Antibody Design Against a Helical Face of Prefoldin Subunit 4

The antibody Fv studied here covers a long, mostly helical face of prefoldin subunit 4. The surface is rich in acidic side chains, with lysines and hydrophobic residues among them. All structures and changes in binding described here are computational predictions, not experimental observations.

Target sequence: MSEVVVTKDDQASINLFGRLNNRYHEASNELASLKKKLEDLEEASNEIMISDEDNTKYLLGEVFVRVENDEADELIDNETERSKAEIEKLHEEMNQAKSKMEELKVVLYAKFGNNINLEED

Starting antibody: VH: QVQLVQSGAEVRKPGASTKVSCKASGYTFTDYPIHWVRQAPGQGLEWMGIISPSTGRATYAQKLQGRVTMTRDTSTSTVYMELSSLRSEDTAVYYCARLVHIPIPLLGRGDYWGQGTLVTVSS VL: QSVLTQPSSVSGTPGQRVTISCSGSSSNKSPKFVNWYQQLPGTAPKLLIYGNNNRPSGVPDRFSGSKSGTSASLAISGLQSEDEADYYCAARGRSEKLLVFGGGTKLTVL

Here is the predicted structure of the unmutated complex.
């Protein structure tokens, strides 16, 4: 069995893989939270459409305020656009991280074989 | 699998009423509003109104206000649309639909439409 | 009520790209989000595009949507004979709590 030497560049690649994996999972959690937020915004929009009231409560930071329904619609639309943009950004970050991780996996497993195990959980 | 199944075709005389049913299955009935949309022969789509199955509240198109009533029965997962004082121009295919609202979730949800119910108003 | 204006018809040949426009009133009252529907003869409408530019699962990527100012657009690239249908834009009406459909566009594939 050949003995494999870990160079400085190899250690940097292993460290990069770990950082990318951490960012991938962090971004995945942020994505799940934003999808839930978008579902809640859809529900709010439906409620405004069916409501008898001229105004509705809107969560501004940690405080509910009463706003006119047309203003609430605009606030919901704006928050939806912002959330969709963040989801797109997160998807791009996750794709880039995963692509780089696969590149690193190919190189590191080719060099080290069963002598390393790159965790992706 | 989400399904909306409507009652069968009807022929009515002017001045009568019609009541079309729409039975939902494959999802939690009270979680989503149901829209009604009609389409006269050779014409475009016309929104009629929306009902919340959880509260029974409805909002109607202004053109139809006073002639349309939407109700629901949560025990049978069914919504109803009743149109009164029928005129010949009410001849149309009537659809119930669970629509994706604008701005609506990016994943996992789509529109679901009933098969349509032809209501013909003729003397 | 708000009005969404579409051309009554458009045509193209297989493989071409066609666009269908949908315009609202002034920018101040223009809807932020527009959906697009396809309706084949004798069938219920089918959602093609929601929120201006999002495709539901199962819709081919040759269908795309965009919005600029008061005008939204549905584009169909690589036109196929099965794309011959009626197309509707839809948006929420702000002051009336209404869903508004455009008048519809008949697409003919020559």
């Amino acid at each position: 069995m050949s003995e494999v030497v870990v160079t400085k560049d190899d250690q940097a690649s292993i460290n990069l893989f770990g950082r990318l994996n951490n960012r991938y999972h962090e971004a995945s959690n942020e994505l799940a939270s934003l999808k839930k937020k978008l579902e809640d915004l859809e529900e709010a929009s439906n409620e405004i459409m069916i409501s008898d009231e001229d105004n509705t409560k809107y969560l501004l930071g940690e405080v509910f305020v009463r706003v006119e329904n047309d203003e609430a619609d605009e606030l919901i639309d704006n928050e939806t656009e912002r959330s969709k943009a963040e989801i797109e950004k997160l998807h791009e970050e996750m794709n880039q991280a995963k692509s780089k991780m696969e590149e690193l996996k190919v190189v590191l497993y080719a060099k080290f074989g069963n002598n390393i195990n790159l965790e992706e959980d | 699998q989400v399904q909306l199944v409507q009652s069968g075709a009807e022929v009515r005389k002017p001045g009568a009423s019609t009541k079309v049913s729409c039975k939902a299955s494959g999802y939690t009935f009270t979680d989503y509003p149901i829209h009604w949309v009609r389409q006269a022969p050779g014409q475009g789509l016309e929104w009629m109104g929306i009902i919340s199955p959880s509260t029974g509240r409805a909002t109607y198109a202004q053109k139809l206000q006073g002639r349309v009533t939407m109700t629901r029965d949560t025990s049978t997962s069914t919504v109803y649309m009743e149109l009164s004082s029928l005129r010949s121009e009410d001849t149309a295919v009537y659809y119930c639909a669970r629509l994706v609202h604008i701005p609506i979730p990016l994943l996992g949800r789509g529109d679901y439409w009933g098969q349509g119910t032809l209501v013909t108003v003729s003397s | 009520q708000s009005v969404l204006t579409q051309p009554s018809s458009v045509s193209g040949t297989p493989g071409q790209r066609v666009t269908i426009s949908c315009s609202g009133s002034s920018s101040n009252k223009s809807p932020k989000f527009v959906n697009w529907y396809q309706q084949l003869p004798g069938t219920a409408p089918k959602l093609l595009i929601y929120g201006n530019n999002n495709r539901p699962s199962g819709v081919p990527d040759r269908f795309s949507g965009s919005k600029s100012g008061t005008s939204a657009s549905l584009a169909i690239s690589g036109l196929q004979s099965e794309d011959e249908a009626d197309y509707y834009c839809a948006a929420r009406g702000r002051s009336e709590k209404l869903l508004v459909f455009g008048g519809g566009t008949k697409l003919t594939v020559l």

H: marks the heavy chain and L: the light chain, while residues without a prefix belong to the target. Numbering is sequential along each chain and follows no antibody scheme. Each mutant is made from, and compared with, the best design so far, called the baseline.

We begin with H:S52G + L:F33L + L:G51L. H:Ser52 in CDR-H2 rests against Ile50, L:Phe33 in CDR-L1 spans Asp77, Thr80 and Glu81, and the backbone of L:Gly51 in CDR-L2 hydrogen-bonds to Lys84. Predicted affinity is about the same, so the baseline stands. H:Gly52 only grazes Ile50 and L:Leu33 retains just Thr80, but L:Leu51 adds packing against Lys84. The gains and losses may cancel.

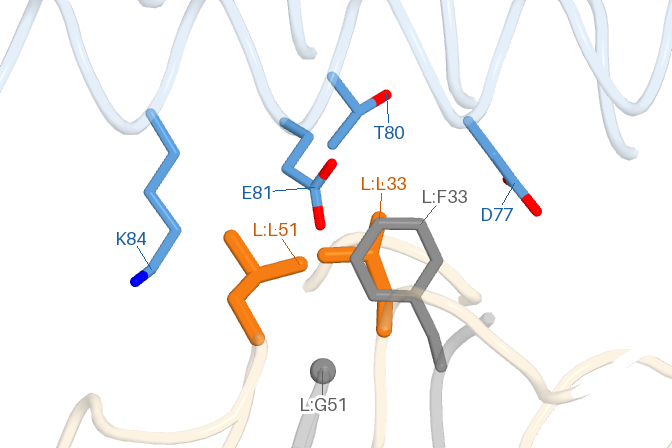
L:F33L + L:G51L with Asp77, Thr80, Glu81 and Lys84, showing old side chains in gray, new ones in orange and target residues in blue. Throughout, dashed lines are the polar contacts of just the one model drawn; the text follows the consensus of the predictions, so the two can differ.

Next is H:I104H + L:L98T. H:Ile104 in CDR-H3 lies against Glu42, and L:Leu98 in CDR-L3 brushes Met49. This mutant is predicted to bind far better and becomes the baseline. H:His104 meets Lys35 and Leu38, and the backbone of H:Ile102 gains a hydrogen bond to Glu42, while L:Thr98 remains peripheral. A reseating of CDR-H3 is a plausible cause, although neither substitution can be credited alone.

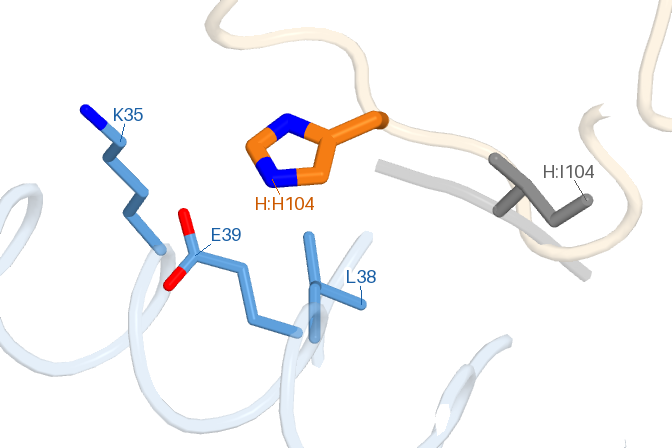
H:I104H with Lys35, Leu38 and Glu39, the old binder superimposed on the new pose.

In H:P103I + L:N53L, the residues replaced are a CDR-H3 proline touching Thr80 and a CDR-L2 asparagine hydrogen-bonded to Lys84. Predicted affinity is lower. H:Ile103 contacts Glu42 instead, L:Leu53 finds no lasting partner, and H:Pro105 leaves Ile87. Leucine's side chain cannot accept a hydrogen bond, and removing proline may loosen the loop, so either could contribute.

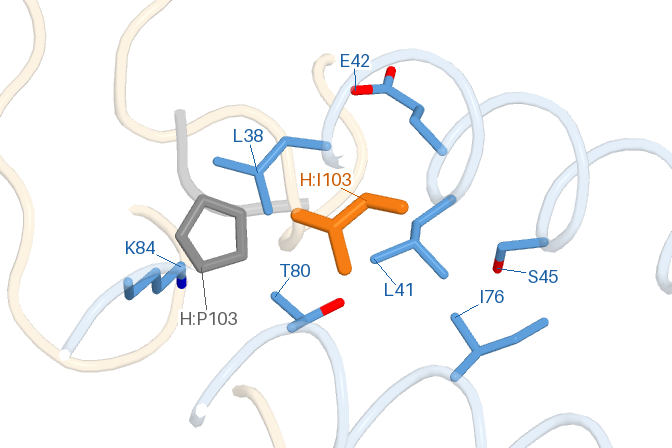
H:P103I amid Leu38, Glu42, Thr80 and Lys84.

H:I51Y + H:R57Q alters two CDR-H2 residues that only skim Ile50. Predicted binding hardly changes, and the pair is not kept. H:Tyr51 makes no consistent contact, and H:Gln57 lightly touches Ile50, Ser51 and Asp52. Both probably sit too near the rim to matter much here.

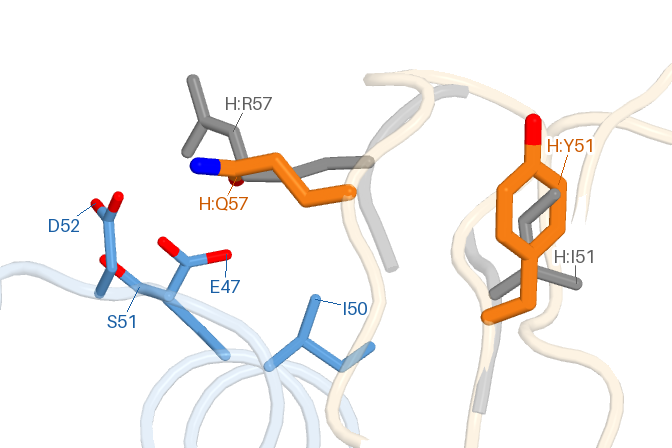
H:I51Y + H:R57Q near Glu47, Ile50, Ser51 and Asp52.

Now consider H:H101F, at a CDR-H3 histidine whose backbone hydrogen-bonds to Glu42. The substitution is predicted to improve binding and joins the baseline. H:Phe101 keeps that bond, while new packing appears elsewhere: H:Ile102 against Leu38, and L:Arg94 against Ile76. The benefit therefore seems indirect, with the larger, nonpolar ring perhaps helping to position the neighboring residues.

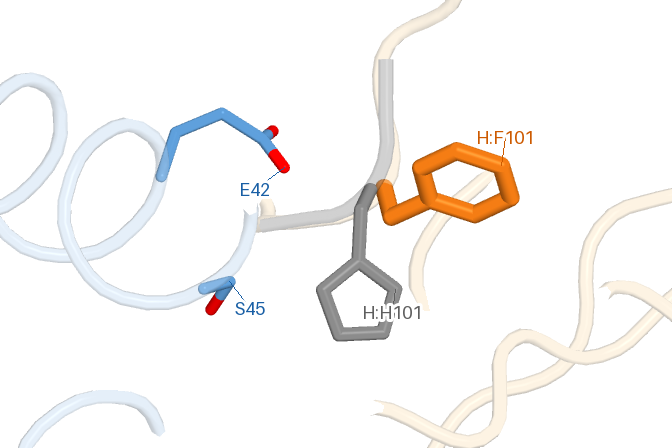
H:H101F beside Glu42 and Ser45.

H:F101N + H:P105G + L:F33Y replaces that phenylalanine, a CDR-H3 proline resting on Ile87, and the light-chain ring across Asp77, Thr80 and Glu81. Together they are predicted to weaken binding. H:Asn101 hydrogen-bonds to Glu42, Ser45 and Asn46, and L:Tyr33 to Glu81. However, H:Gly105 has no stable contact, and H:Ile102 loses Leu38 and Glu42. Surface hydrogen bonds compete with water, which may be why they fail to repay the lost packing.

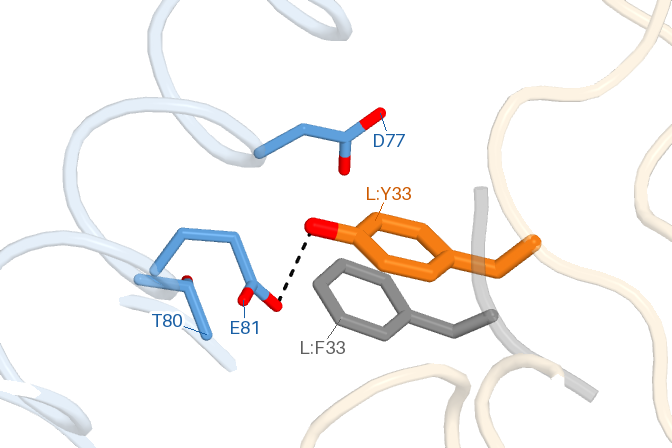
L:F33Y with Asp77, Thr80 and Glu81.

H:H104I restores the starting residue where the histidine now touches Leu38. This mutant is predicted to bind worse. Isoleucine also reaches Leu38, but H:Pro105 loses Ile87 and L:Lys97 loses a hydrogen bond to the Met49 backbone. In this background, histidine appears to support the surrounding contacts better.

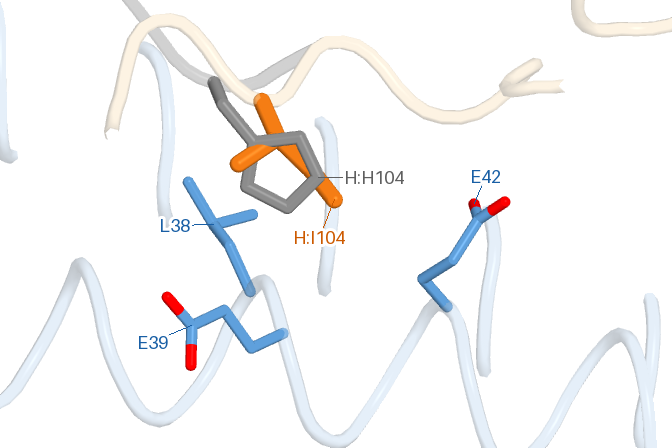
H:H104I with Leu38, Glu39 and Glu42.

Turn to L:F33L + L:N54E + L:R92L. L:Phe33 still covers Asp77, Thr80 and Glu81, L:Asn54 in CDR-L2 has no regular partner, and L:Arg92 in CDR-L3 pairs with Glu42 and leans on Met49. Predicted affinity stays level, leaving the baseline in place. L:Leu33 nearly disengages and L:Leu92 keeps only Met49, but L:Glu54 forms a salt bridge with Lys84 that may compensate.

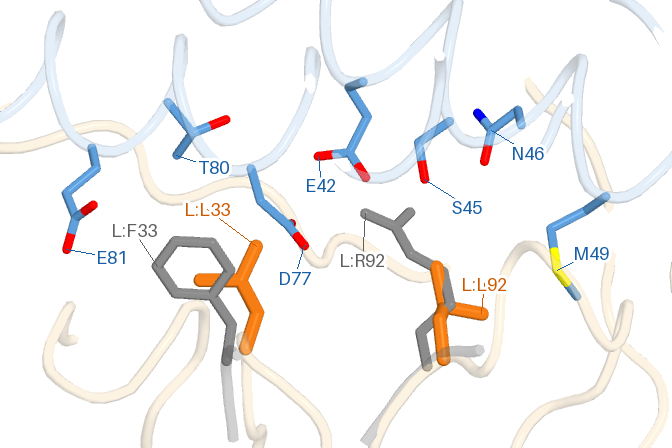
L:F33L + L:R92L with Glu42, Met49, Asp77, Thr80 and Glu81.

H:F101V + L:L99F changes the residue whose backbone bonds to Glu42, along with a CDR-L3 leucine at the edge of Met49. The pair is predicted to impair binding. H:Val101 loses the bond and merely brushes Ser45, while L:Phe99 stays marginal. H:Ile102 loses Leu38 and its own bond to Glu42, and H:Pro105 loses Ile87. A small, beta-branched valine may distort CDR-H3, though its effect is not isolated.

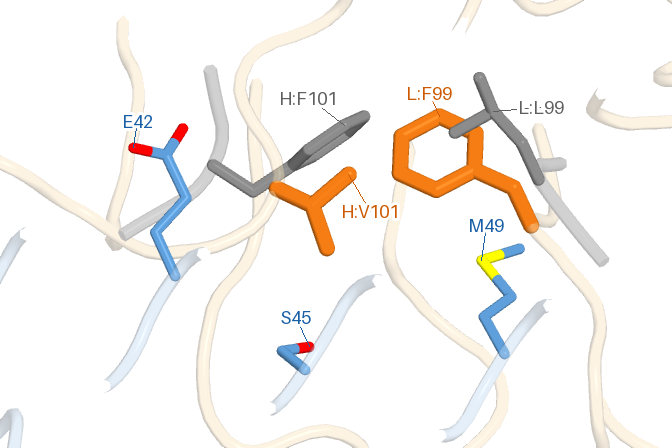
H:F101V + L:L99F with Glu42, Ser45 and Met49.

H:L106D puts an acid in place of a CDR-H3 leucine contacting Leu31, Lys35 and Ile87. It is predicted to bind about as well as the baseline and is not retained. H:Asp106 forms a salt bridge with Lys35, and H:His104 exchanges Leu38 for hydrogen bonds to Lys35 and Glu39. Polar gains apparently balance hydrophobic losses.

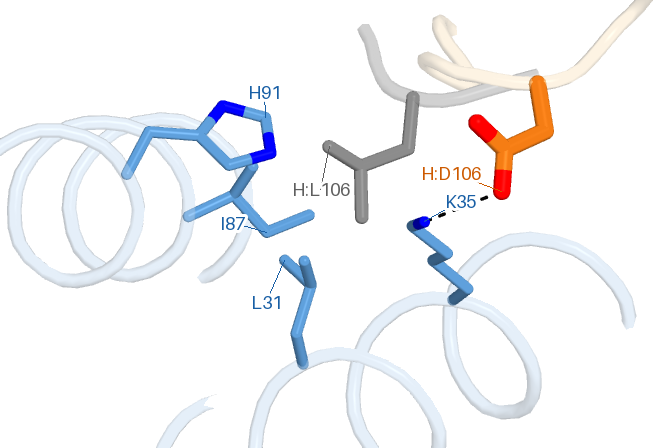
H:L106D among Leu31, Lys35, Ile87 and His91.

H:P105V changes only the proline that sits against Ile87. Predicted affinity is much lower. H:Val105 holds no steady contact, and the losses spread: H:Ile102 no longer packs against Leu38, L:Arg92 against Met49, or L:Arg94 against Ser45. Valine is hydrophobic too, so proline's constraint on the backbone is probably what matters, in keeping with the earlier glycine mutant.

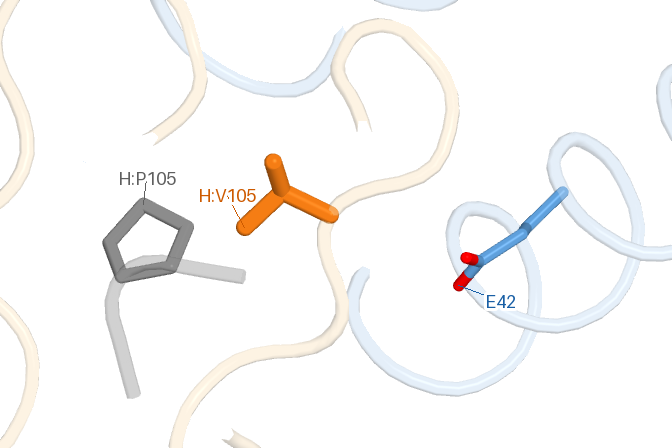
H:P105V with Glu42, the old binder superimposed on the new pose.

H:H104V + L:F33Y + L:R92Y replaces the histidine on Leu38, the phenylalanine on Asp77, Thr80 and Glu81, and the arginine on Glu42 and Met49. The combination is predicted to weaken binding. H:Val104 keeps Leu38, and L:Tyr33 and L:Tyr92 hydrogen-bond to Glu81 and Asn46, respectively. Although H:Arg109 takes over the salt bridge to Glu42, both H:Phe101 and H:Ile102 lose their backbone bonds to it, a likely source of the decline.

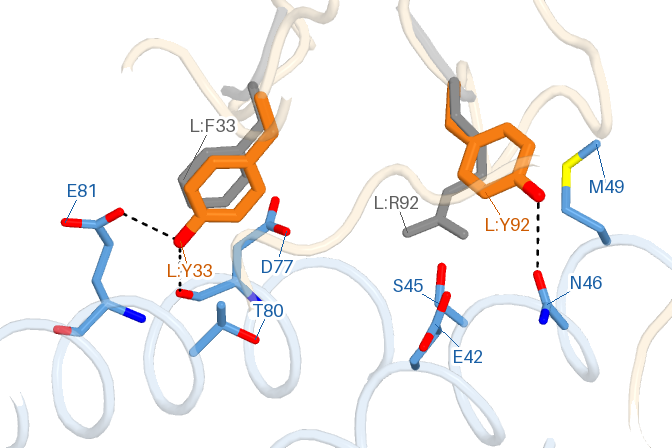
L:F33Y + L:R92Y with Glu42, Asn46, Met49, Thr80 and Glu81.

In H:H104I + H:L106D + L:N53D, the outgoing histidine touches Leu38, the leucine touches Leu31, Lys35 and Ile87, and the asparagine hydrogen-bonds to Lys84. Predicted affinity is higher, and all three substitutions enter the baseline. H:Ile104 spreads over Lys35, Leu38 and Glu39, the H:Asp106 backbone bonds to Lys35, and L:Asp53 forms a salt bridge with Lys84. That charge pair is a tempting explanation, since H:H104I alone is unfavorable and H:L106D alone neutral. Yet the two heavy-chain changes may also cooperate, and L:N53D is not tested by itself.

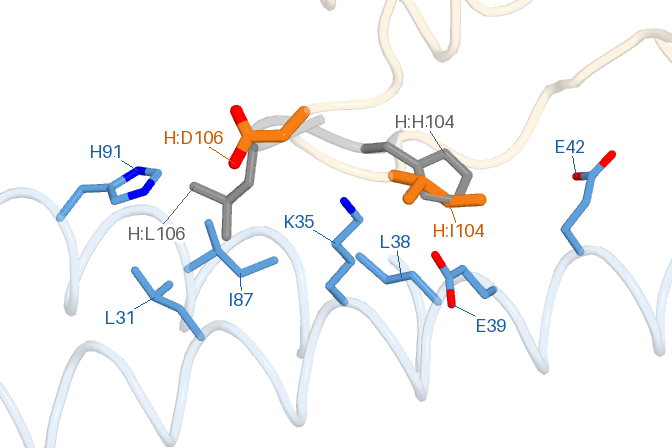
H:H104I + H:L106D with Leu31, Lys35, Leu38, Glu39 and Ile87.

H:L99E changes a leucine at the base of CDR-H3 that scarcely reaches Glu42. It is predicted to impair binding severely. H:Glu99 is just as marginal a contact, but L:Arg94 loses its packing against Ser45 and Ile48 and its bond to the Asp73 backbone. The direct contacts do not explain so large an effect. Repulsion from Glu42 or disturbed packing beneath the loops might.

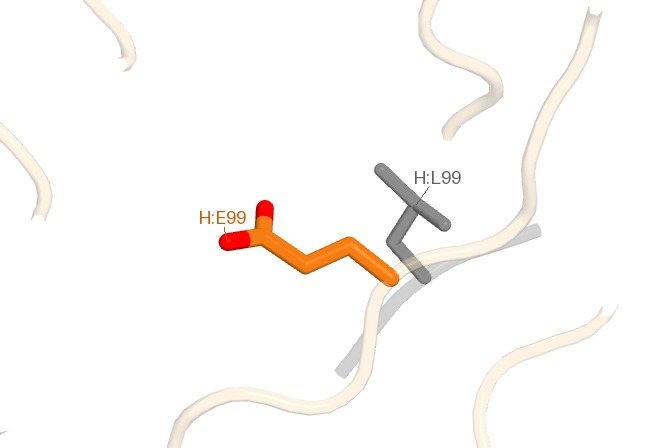
H:L99E, with no target residue near enough to be drawn.

The best design is therefore the starting antibody with H:H101F + H:L106D + L:N53D + L:L98T, with H:Ile104 restored. It is predicted to bind far better than the start, and its interface is modelled with confidence.

Final antibody: VH: QVQLVQSGAEVRKPGASTKVSCKASGYTFTDYPIHWVRQAPGQGLEWMGIISPSTGRATYAQKLQGRVTMTRDTSTSTVYMELSSLRSEDTAVYYCARLVFIPIPDLGRGDYWGQGTLVTVSS VL: QSVLTQPSSVSGTPGQRVTISCSGSSSNKSPKFVNWYQQLPGTAPKLLIYGNDNRPSGVPDRFSGSKSGTSASLAISGLQSEDEADYYCAARGRSEKTLVFGGGTKLTVL

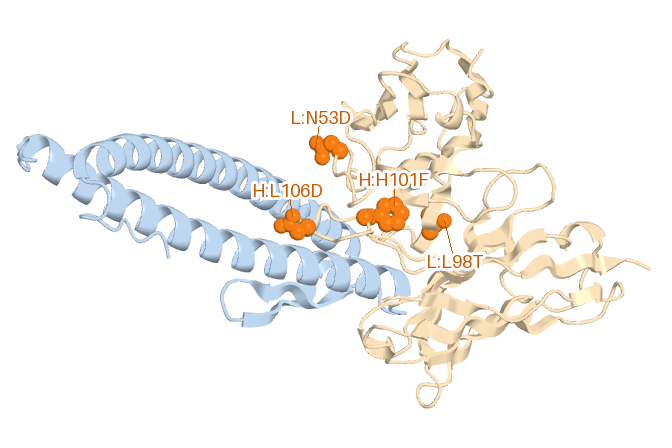
The final complex, with the target in pale blue, the binder in pale orange and side chains that differ from the start as orange spheres.

For this target, the predictions favor a well-shaped, largely hydrophobic CDR-H3 lying across Leu38, Thr80 and Ile87. They favor the aromatic H:Phe101, backbone hydrogen bonds from it and H:Ile102 to Glu42, and the rigid H:Pro105, probably with H:Pro103. Whether heavy position 104 prefers histidine or isoleucine depends on the other substitutions present.

Around this core, the favored design matches local charge: L:Asp53 faces Lys84, while L:Lys29, L:Arg92 and L:Arg94 face Glu42, Asp70, Asp73 and Asp77. Met49 is covered by H:Trp47 and the long side chains of L:Arg92 and L:Lys97. The predictions argue most strongly against replacing H:Pro105 or placing an acid at heavy position 99, and more tentatively against small side chains at heavy position 101 or extra hydrogen bonds gained at the cost of the loop's fit.